# Substitutions in a minibinder against a DUF4440 protein

The target is a DUF4440 domain-containing protein from Bacteroidota.

Target sequence: MDKIKITRENVVEAENKLFSAQLVSDVDILNQLLHDDLVALAPTGQILTKEMDLYAHKAKTMIIEDASTEIDNIEIMGDTALSIVTMTAKGKMMGTPIEGKFRYLRVWKRFDDTLKVIGASFMQLLD

Starting binder sequence: MEELRREAKELLEELKELIEELDEEQMEEFRRRLGFSVAYLASLYKGLEEEFEEGEPSEEEEEEMERIFRVLREMAEESIRSLRREFFGE

Backbone model:
């Protein structure tokens, strides 16, 4: 039974899978990629959890119509990797146009054959 | 739980009322600065309410939902303060 080794390519693949799942609110894939004990910091300081993210996506009320990501940095530290990603998105929430540019820090950890997000922080970029 | 759910609903209605008072220029700035954060709040509230209305949360599940409603209340209160400060001179 081979364990996944963390390489840059592994993190890129995980980030792309996460992005794709977020675009269409694929709760099953999000559930696989997010560790059950995940904690994240909202820009205003609240602590967000995996279950909050799953509830928000289950509603399927946020429609992403045009989005891109850029992976700005990846640092690998044994069984842990940090990624910094900039996402630009346009979409609709119940018919209302919305848009934003965000920068994420995510902490990935290897659990046997998979990478899971164990921590994150994000901020909106205003320009 | 019923009190938290009522409070969350009232805060989201207050947010909606404030947003409806924005003029065209303010609405465009709102969409750029707060659009996704308010969308997230609305989506989280709707997802929680749909799960609760399905009628069968365990006691443990209700406790977790209660914790999430408290965070949602805090985020909604912050969004209201931001709107009032940025667009209504408060």
């Amino acid at each position: 039974m081979d364990k996944i080794k963390i390489t840059r390519e592994n993190v890129v693949e995980a980030e792309n899978k996460l992005f794709s799942a977020q675009l269409v609110s694929d709760v099953d894939i999000l559930n696989q990629l997010l560790h059950d004990d995940l904690v994240a910091l909202a820009p205003t300081g609240q602590i967000l959890t995996k279950e909050m993210d799953l509830y928000a996506h289950k509603a399927k009320t946020m429609i992403i119509e045009d989005a891109s990501t850029e992976i700005d940095n990846i640092e690998i530290m044994g069984d842990t990797a940090l990624s910094i990603v900039t996402m630009t998105a346009k979409g609709k929430m119940m018919g209302t146009p919305i848009e934003g540019k965000f920068r994420y820090l995510r902490v990935w950890k290897r659990f046997d054959d998979t990478l899971k997000v164990i921590g994150a922080s994000f901020m909106q970029l205003l320009d | 739980m019923e009190e938290l759910r009522r409070e969350a609903k009232e805060l989201l209605e207050e947010l909606k009322e404030l947003i409806e008072e924005l003029d065209e220029e303010q609405m465009e700035e709102f969409r750029r600065r707060l659009g996704f954060s308010v969308a997230y709040l609305a989506s989280l509230y709707k997802g929680l309410e749909e799960e609760f209305e399905e009628g069968e949360p365990s006691e443990e599940e209700e406790e977790e939902m209660e914790r999430i409603f408290r965070v949602l209340r805090e985020m909604a209160e912050e969004s209201i303060r931001s709107l009032r400060r940025e667009f209504f001179g408060e």

All structures and effects on binding are computed, and none has been tested experimentally.

## Y40L+L44M+L48F+E64M

How do these hydrophobic substitutions compare with the starting binder, the initial baseline?

Prediction: The calculation strongly disfavors them. Binder Leu40 loses tyrosine's contact with target Ala56 and only grazes target Phe122. Binder Met44 adds target Leu48, Phe48 stays on target Tyr55, and Met64 reaches target Glu51 and Tyr55. However, the binder shifts, and its Phe36 leaves target Ile64, Ile98 and Glu99, which may outweigh the added packing.

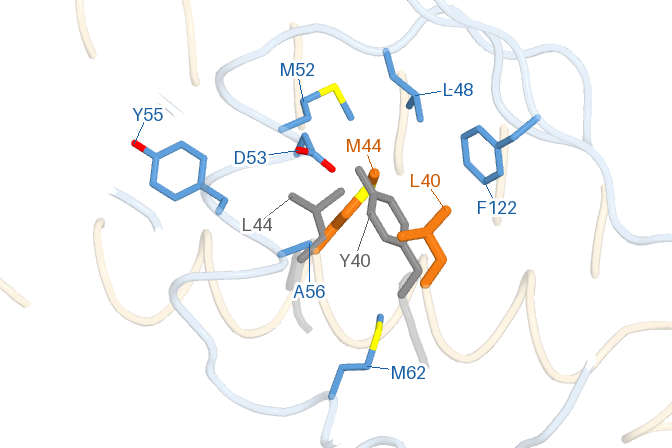
L44M and Y40L near target Met52, Ala56 and Phe122, with old side chains gray, new ones orange and target residues blue. Dashes in these pictures mark polar contacts in a single prediction; the discussion ignores those that don't recur across predictions.

## Y40I+L44I+G47K+M65W

What happens when isoleucines at binder positions 40 and 44 accompany larger residues at 47 and 65?

Prediction: The effect is negative. Binder Ile40 trades target Ala56 for Phe122, while Ile44 adds target Tyr55 and Ala56. Binder Lys47 lies against target Tyr55, Lys58 and Ala59, and Trp65 hydrogen-bonds to that tyrosine. Binder Phe36 gains target Phe122 but loses Ile64, Ala89 and Ile98, a possible cost.

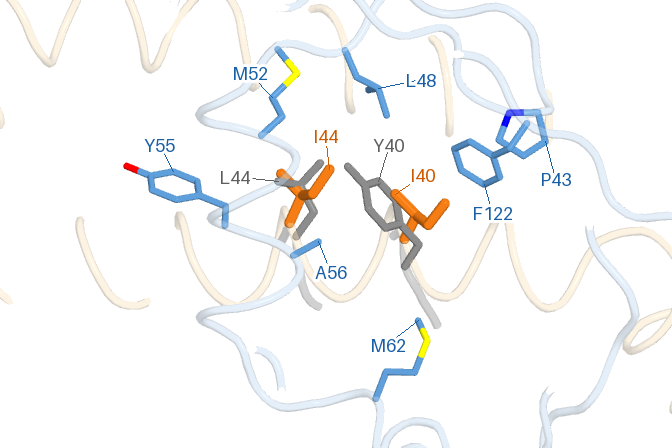
L44I and Y40I beside target Met52, Tyr55, Ala56 and Phe122.

## R31W+S43F+M75Y

How does the binder fare with more aromatic rings?

Prediction: They are expected to diminish binding greatly, and no reliable pose emerges. In the baseline, binder Arg31 meets target Pro97, Met75 meets target Gln46 and Leu48, and Ser43 hydrogen-bonds to target Thr61. Phenylalanine lacks serine's hydroxyl and may crowd that site.

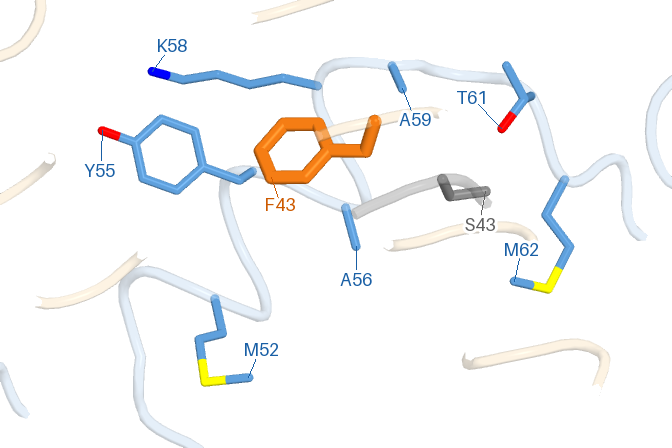
S43F overlaid on the baseline pose, near target Ala56 and Thr61.

## R33I+F36R+A39I+I68F

What follows from redistributing charged and nonpolar side chains?

Prediction: The effect is strongly negative, leaving the binder's placement uncertain. Baseline Phe36 sits among target Met62, Ile64, Ala89, Ile98 and Phe102, nonpolar surroundings that probably suit arginine poorly. The substitutions at 33, 39 and 68 also alter residues that touch the target, so the cause is not isolated.

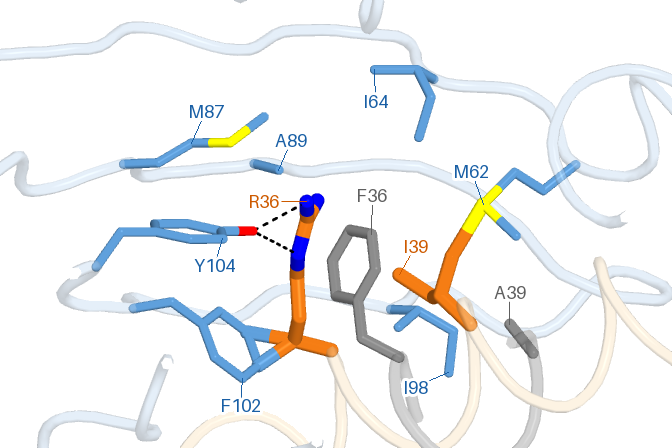
F36R and A39I with target Met62, Ile98 and Phe102.

## R32F+Y40N+E74Y

What if binder positions 32 and 74 become aromatic while 40 loses its ring?

Prediction: This candidate is heavily disfavored and has no dependable pose. In the baseline, Arg32 makes a backbone hydrogen bond with target Gln124, Tyr40 rests on target Ala56, and Glu74 on target Gln46. The short asparagine may leave tyrosine's space unfilled.

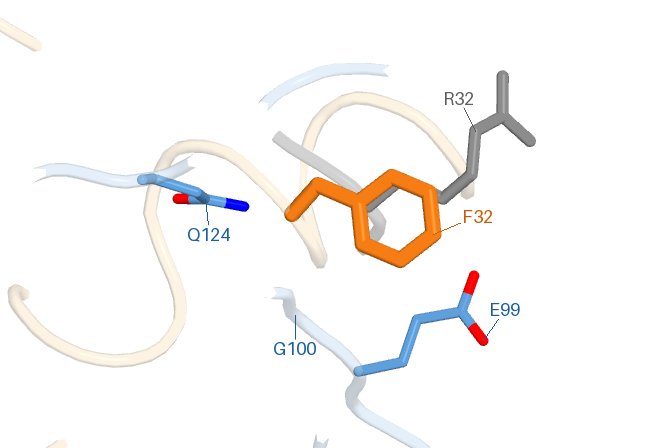
R32F placed on the baseline pose, beside target Glu99, Gly100 and Gln124.

## R33S+F36L+G47Y+E78N

How do smaller binder residues at 33, 36 and 78 combine with tyrosine at 47?

Prediction: Computed binding falls sharply, with no trustworthy arrangement of the complex. Leucine keeps position 36 nonpolar but may cover less of the patch around target Phe102. Baseline Gly47 skims target Tyr55 and Ala59, where a ring may fit poorly. The shorter residues at 33 and 78 might miss target Leu126 and Thr44.

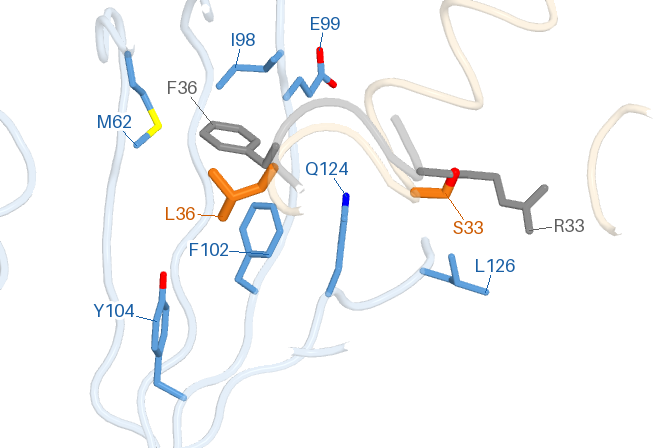
F36L and R33S near target Ile98, Phe102 and Leu126.

## R32W+F36Y+M65H

What does a hydroxyl on binder Phe36 do alongside new rings at 32 and 65?

Prediction: The combined effect is very negative, and the binder cannot be placed reliably. Burying a hydroxyl near target Ile98 and Phe102 could be costly, as could fitting tryptophan where binder Arg32 meets target Glu99.

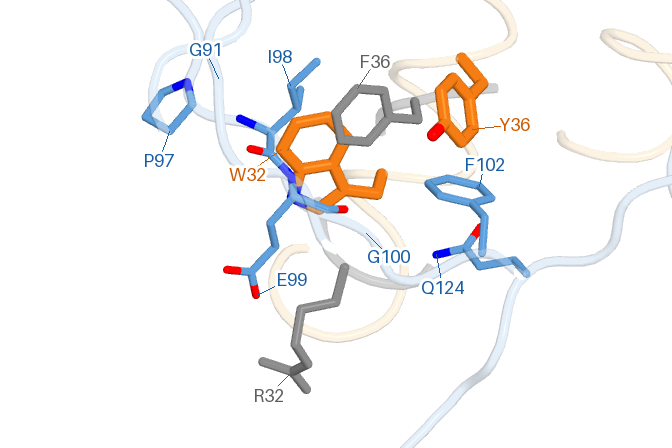
F36Y and R32W superimposed on the baseline pose, with target Glu99, Phe102 and Gln124.

## E28R+E51L+V71I

How does a charge reversal fare together with added nonpolar surface?

Prediction: It is predicted to diminish binding. Binder Glu28 lies near the like-charged target Glu99, and arginine removes that pairing without forming a lasting contact. Binder Leu51 still touches target Tyr55, and Ile71 still touches target Gln46 and Met52. These contacts do not explain the decline.

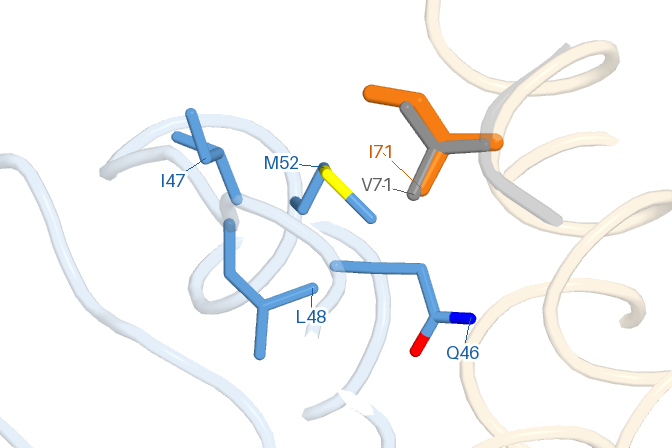
V71I next to target Gln46, Leu48 and Met52.

## G35M+Y40V+S43A

What comes of making the binder's second helix less polar?

Prediction: The calculation strongly disfavors this set and settles on no clear pose. Baseline Gly35 only brushes target Ile98, and methionine needs far more room. Valine shortens the side chain facing target Ala56, while alanine removes the hydroxyl that probably bonds to target Thr61.

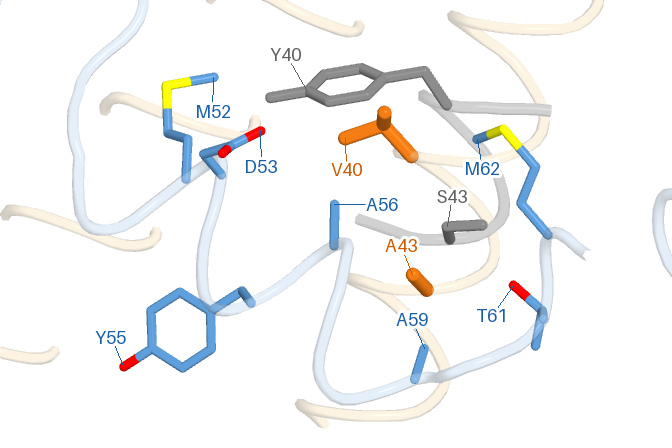
S43A and Y40V laid over the baseline pose, near target Ala56 and Thr61.

## S43G+E64R+I68T

What if binder positions 43 and 68 shrink while 64 reverses charge?

Prediction: A large loss of binding is expected, and the pose is unresolved. Glycine removes the side chain beside target Thr61 and may loosen the helix. Threonine offers less nonpolar surface where binder Ile68 meets target Glu51, Met52 and Tyr55. The arginine's own effect cannot be separated out.

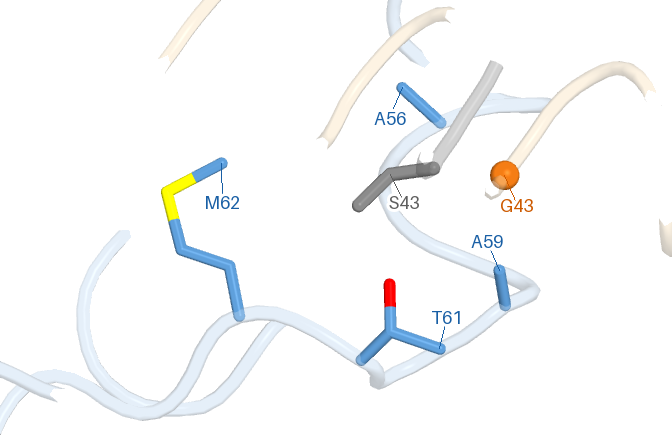
S43G on the baseline pose, with target Ala56, Ala59 and Thr61.

## F36W+L48Q+E51M+E78R

How does a larger ring at binder position 36 fare in this combination?

Prediction: The effect is strongly negative, so the starting binder remains the baseline. Binder Trp36 touches target Phe102 and Phe122 but gives up phenylalanine's other partners, and Gln48 largely loses leucine's packing against target Tyr55. Either could matter. Binder Met51 and Arg78 keep target Tyr55 and Thr44, respectively, and Tyr40 gains target Leu48.

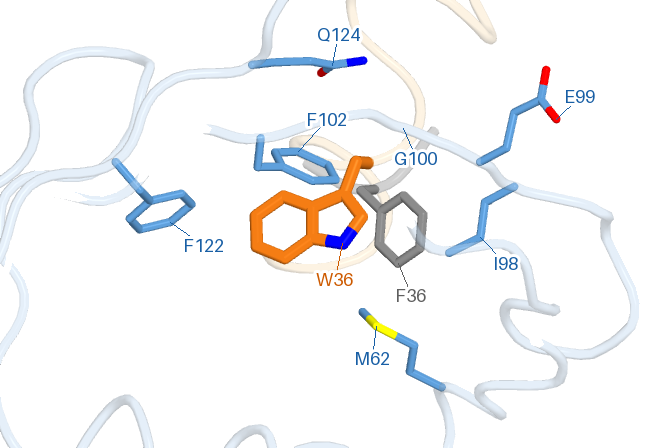
F36W among target Met62, Ile98, Phe102 and Phe122.

## S37M+A39M+L44V+E51T

What happens when the second helix takes methionines and short, branched residues?

Prediction: This set is predicted to boost binding and becomes the baseline. Binder Met37 reaches target Pro43 and Phe122, where serine had no stable contact. Binder Met39 keeps target Met93 but not Met62, and Val44 touches target Ala56 as well as Met52. Binder Thr51 stays against target Tyr55 and adds a hydrogen bond to target Lys58.

Elsewhere, binder Tyr40 gains a hydrogen bond to target Asp53, and Lys46 reaches target Met94. Binder Phe36 trades target Met62 and Ile64 for Met93, while Arg31 loosens from target Pro97. New nonpolar coverage and hydrogen bonds plausibly explain the gain, though no single substitution can be credited.

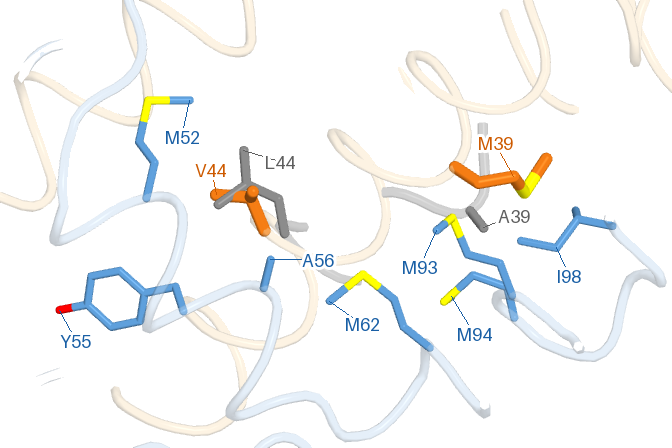
A39M and L44V with target Met52, Ala56 and Met93.

## M39L+V44L+T51S

How does the new baseline respond to chemically similar replacements?

Prediction: They are strongly disfavored, with no convincing pose. Branched leucine may fit target Met93 less well than flexible methionine, and serine lacks threonine's methyl group beside target Tyr55. The starting binder accommodates Leu44, so a simple clash there is a doubtful explanation.

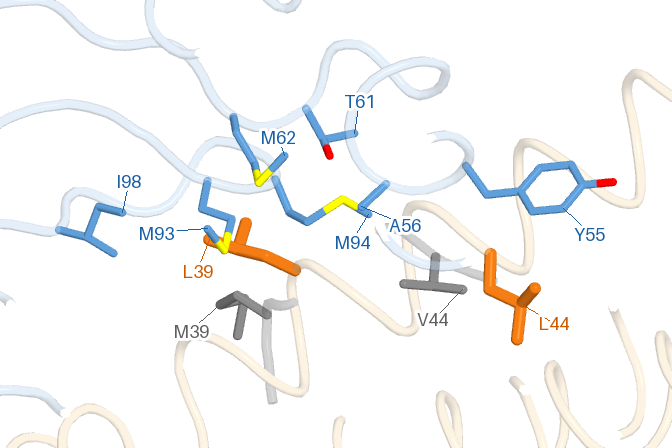
M39L and V44L overlaid on the baseline pose, near target Ala56 and Met93.

## V44I+K46Y+V71S

What results from enlarging binder residues 44 and 46 and making 71 polar?

Prediction: Modeled binding drops greatly, and the binder's position is unclear. Baseline Val44 and Val71 both touch target Met52, whose nonpolar side chain may suit serine poorly. A rigid tyrosine may also be unable to follow binder Lys46 along target Ala59, Thr61 and Met94.

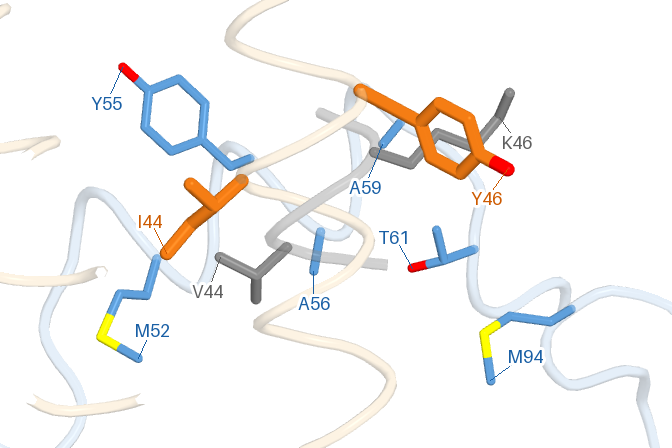
K46Y and V44I beside target Met52, Ala59, Thr61 and Met94.

## R31V+Y40F+E54Q+M75L

What if the binder sheds charges and a hydroxyl?

Prediction: The effect is strongly negative, and no pose is dependable. Phenylalanine lacks the hydroxyl through which binder Tyr40 presumably bonds to target Asp53, and glutamine cannot keep the salt bridge from binder Glu54 to target Lys58. These polar links may matter, although replacing binder Met75 beside target Gln46 and Leu48 could contribute.

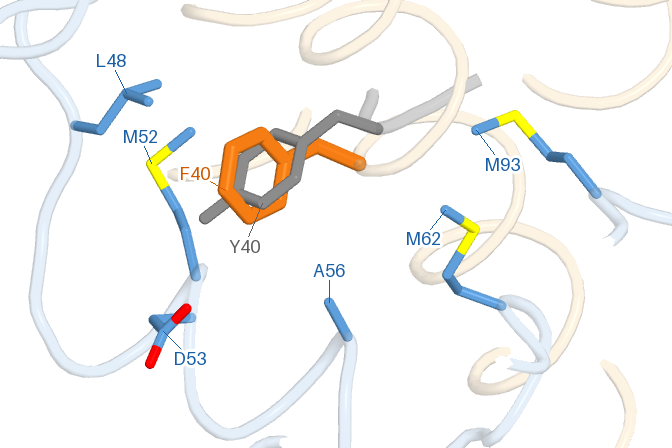
Y40F near target Asp53, Ala56 and Met62.

## Y40K+G47L+E64M+I68V

How does lysine at binder position 40 fare with these nonpolar replacements?

Prediction: The calculation heavily disfavors the candidate and cannot place it with confidence. Lysine could in principle pair with target Asp53, but lacks tyrosine's ring for packing against target Ala56. Binder Leu47 adds bulk near target Ala59, and Val68 offers less beside target Met52. Any benefit from removing binder Glu64's charge near target Glu51 is apparently insufficient.

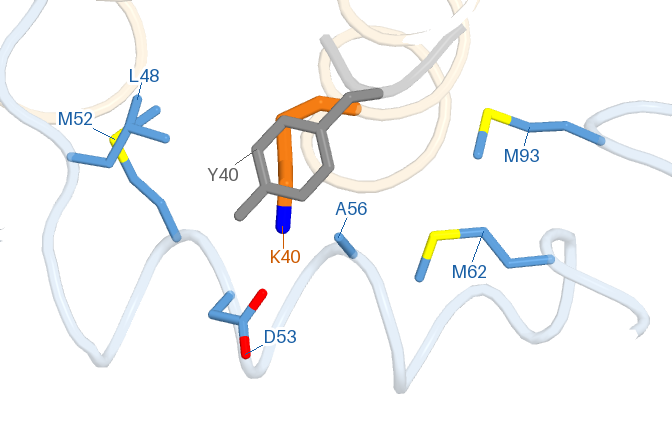
Y40K set on the baseline pose, with target Asp53 and Ala56.

## A8V+R33H+E64R

What does a substitution in each of helices 1, 2 and 3 do?

Prediction: The effect is positive, and all three are kept. Binder Arg64 forms a salt bridge with target Glu51, replacing a pairing of like charges. Binder His33 rests on target Leu126, whereas the baseline's Arg33 has no persistent contact. Position 8 has none before or after. The salt bridge is a plausible contributor, but E64R also appears in the disfavored S43G+E64R+I68T, so it does not guarantee a gain.

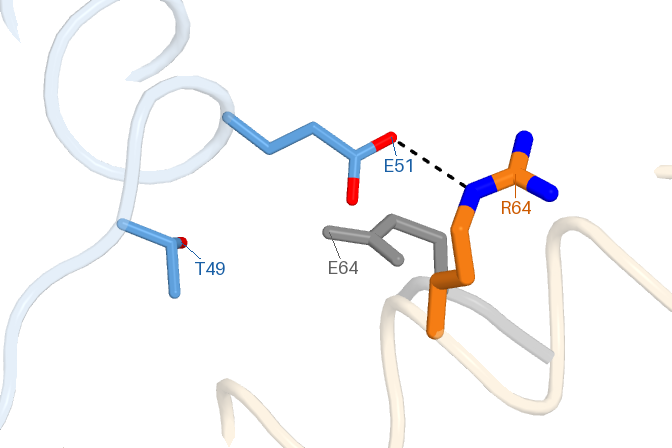
E64R beside target Thr49 and Glu51.

## A8V+R33H+S37M+A39M+L44V+E51T+E64R

The best design overall carries these substitutions. The calculation favors it over the start and models its interface confidently.

Final binder sequence: MEELRREVKELLEELKELIEELDEEQMEEFRRHLGFMVMYLASVYKGLEETFEEGEPSEEEEERMERIFRVLREMAEESIRSLRREFFGE

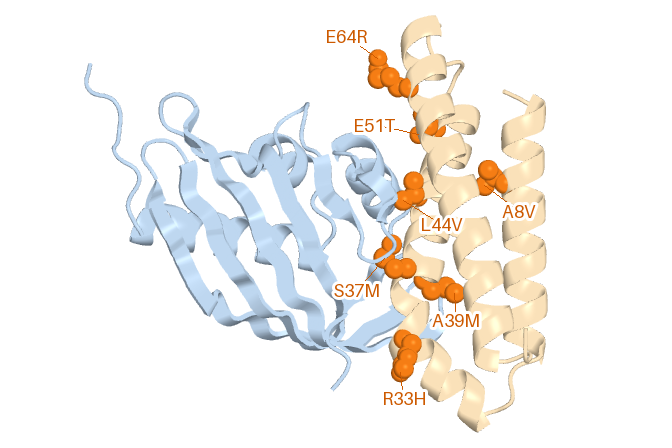
The whole final complex, with the target pale blue, the binder pale orange and side chains that differ from the start as orange spheres.

## What this target wants from a binder

The predictions favor nonpolar packing along the binder's second helix: Phe36 against target Met93, Phe102 and Phe122, flexible Met37 on target Pro43 and Phe122, Met39 on target Met93 and Met94, compact Val44 on target Met52 and Ala56, and Leu48 on target Tyr55. In the third helix, hydrophobic Ile68, Val71 and Met75 cover the area around target Leu48 and Met52.

They also favor matched polar groups: hydroxyl-bearing binder Tyr40, Ser43 and Thr51 for target Asp53, Thr61 and Lys58, respectively, acidic Glu54 for target Lys58, and basic Arg64 for target Glu51.

The predictions argue against replacing binder Phe36, Tyr40, Ser43 or Ile68, or enlarging Gly47. Every candidate that does so is disfavored, even when it adds contacts elsewhere. Because the substitutions always come in groups, each position's importance remains an inference.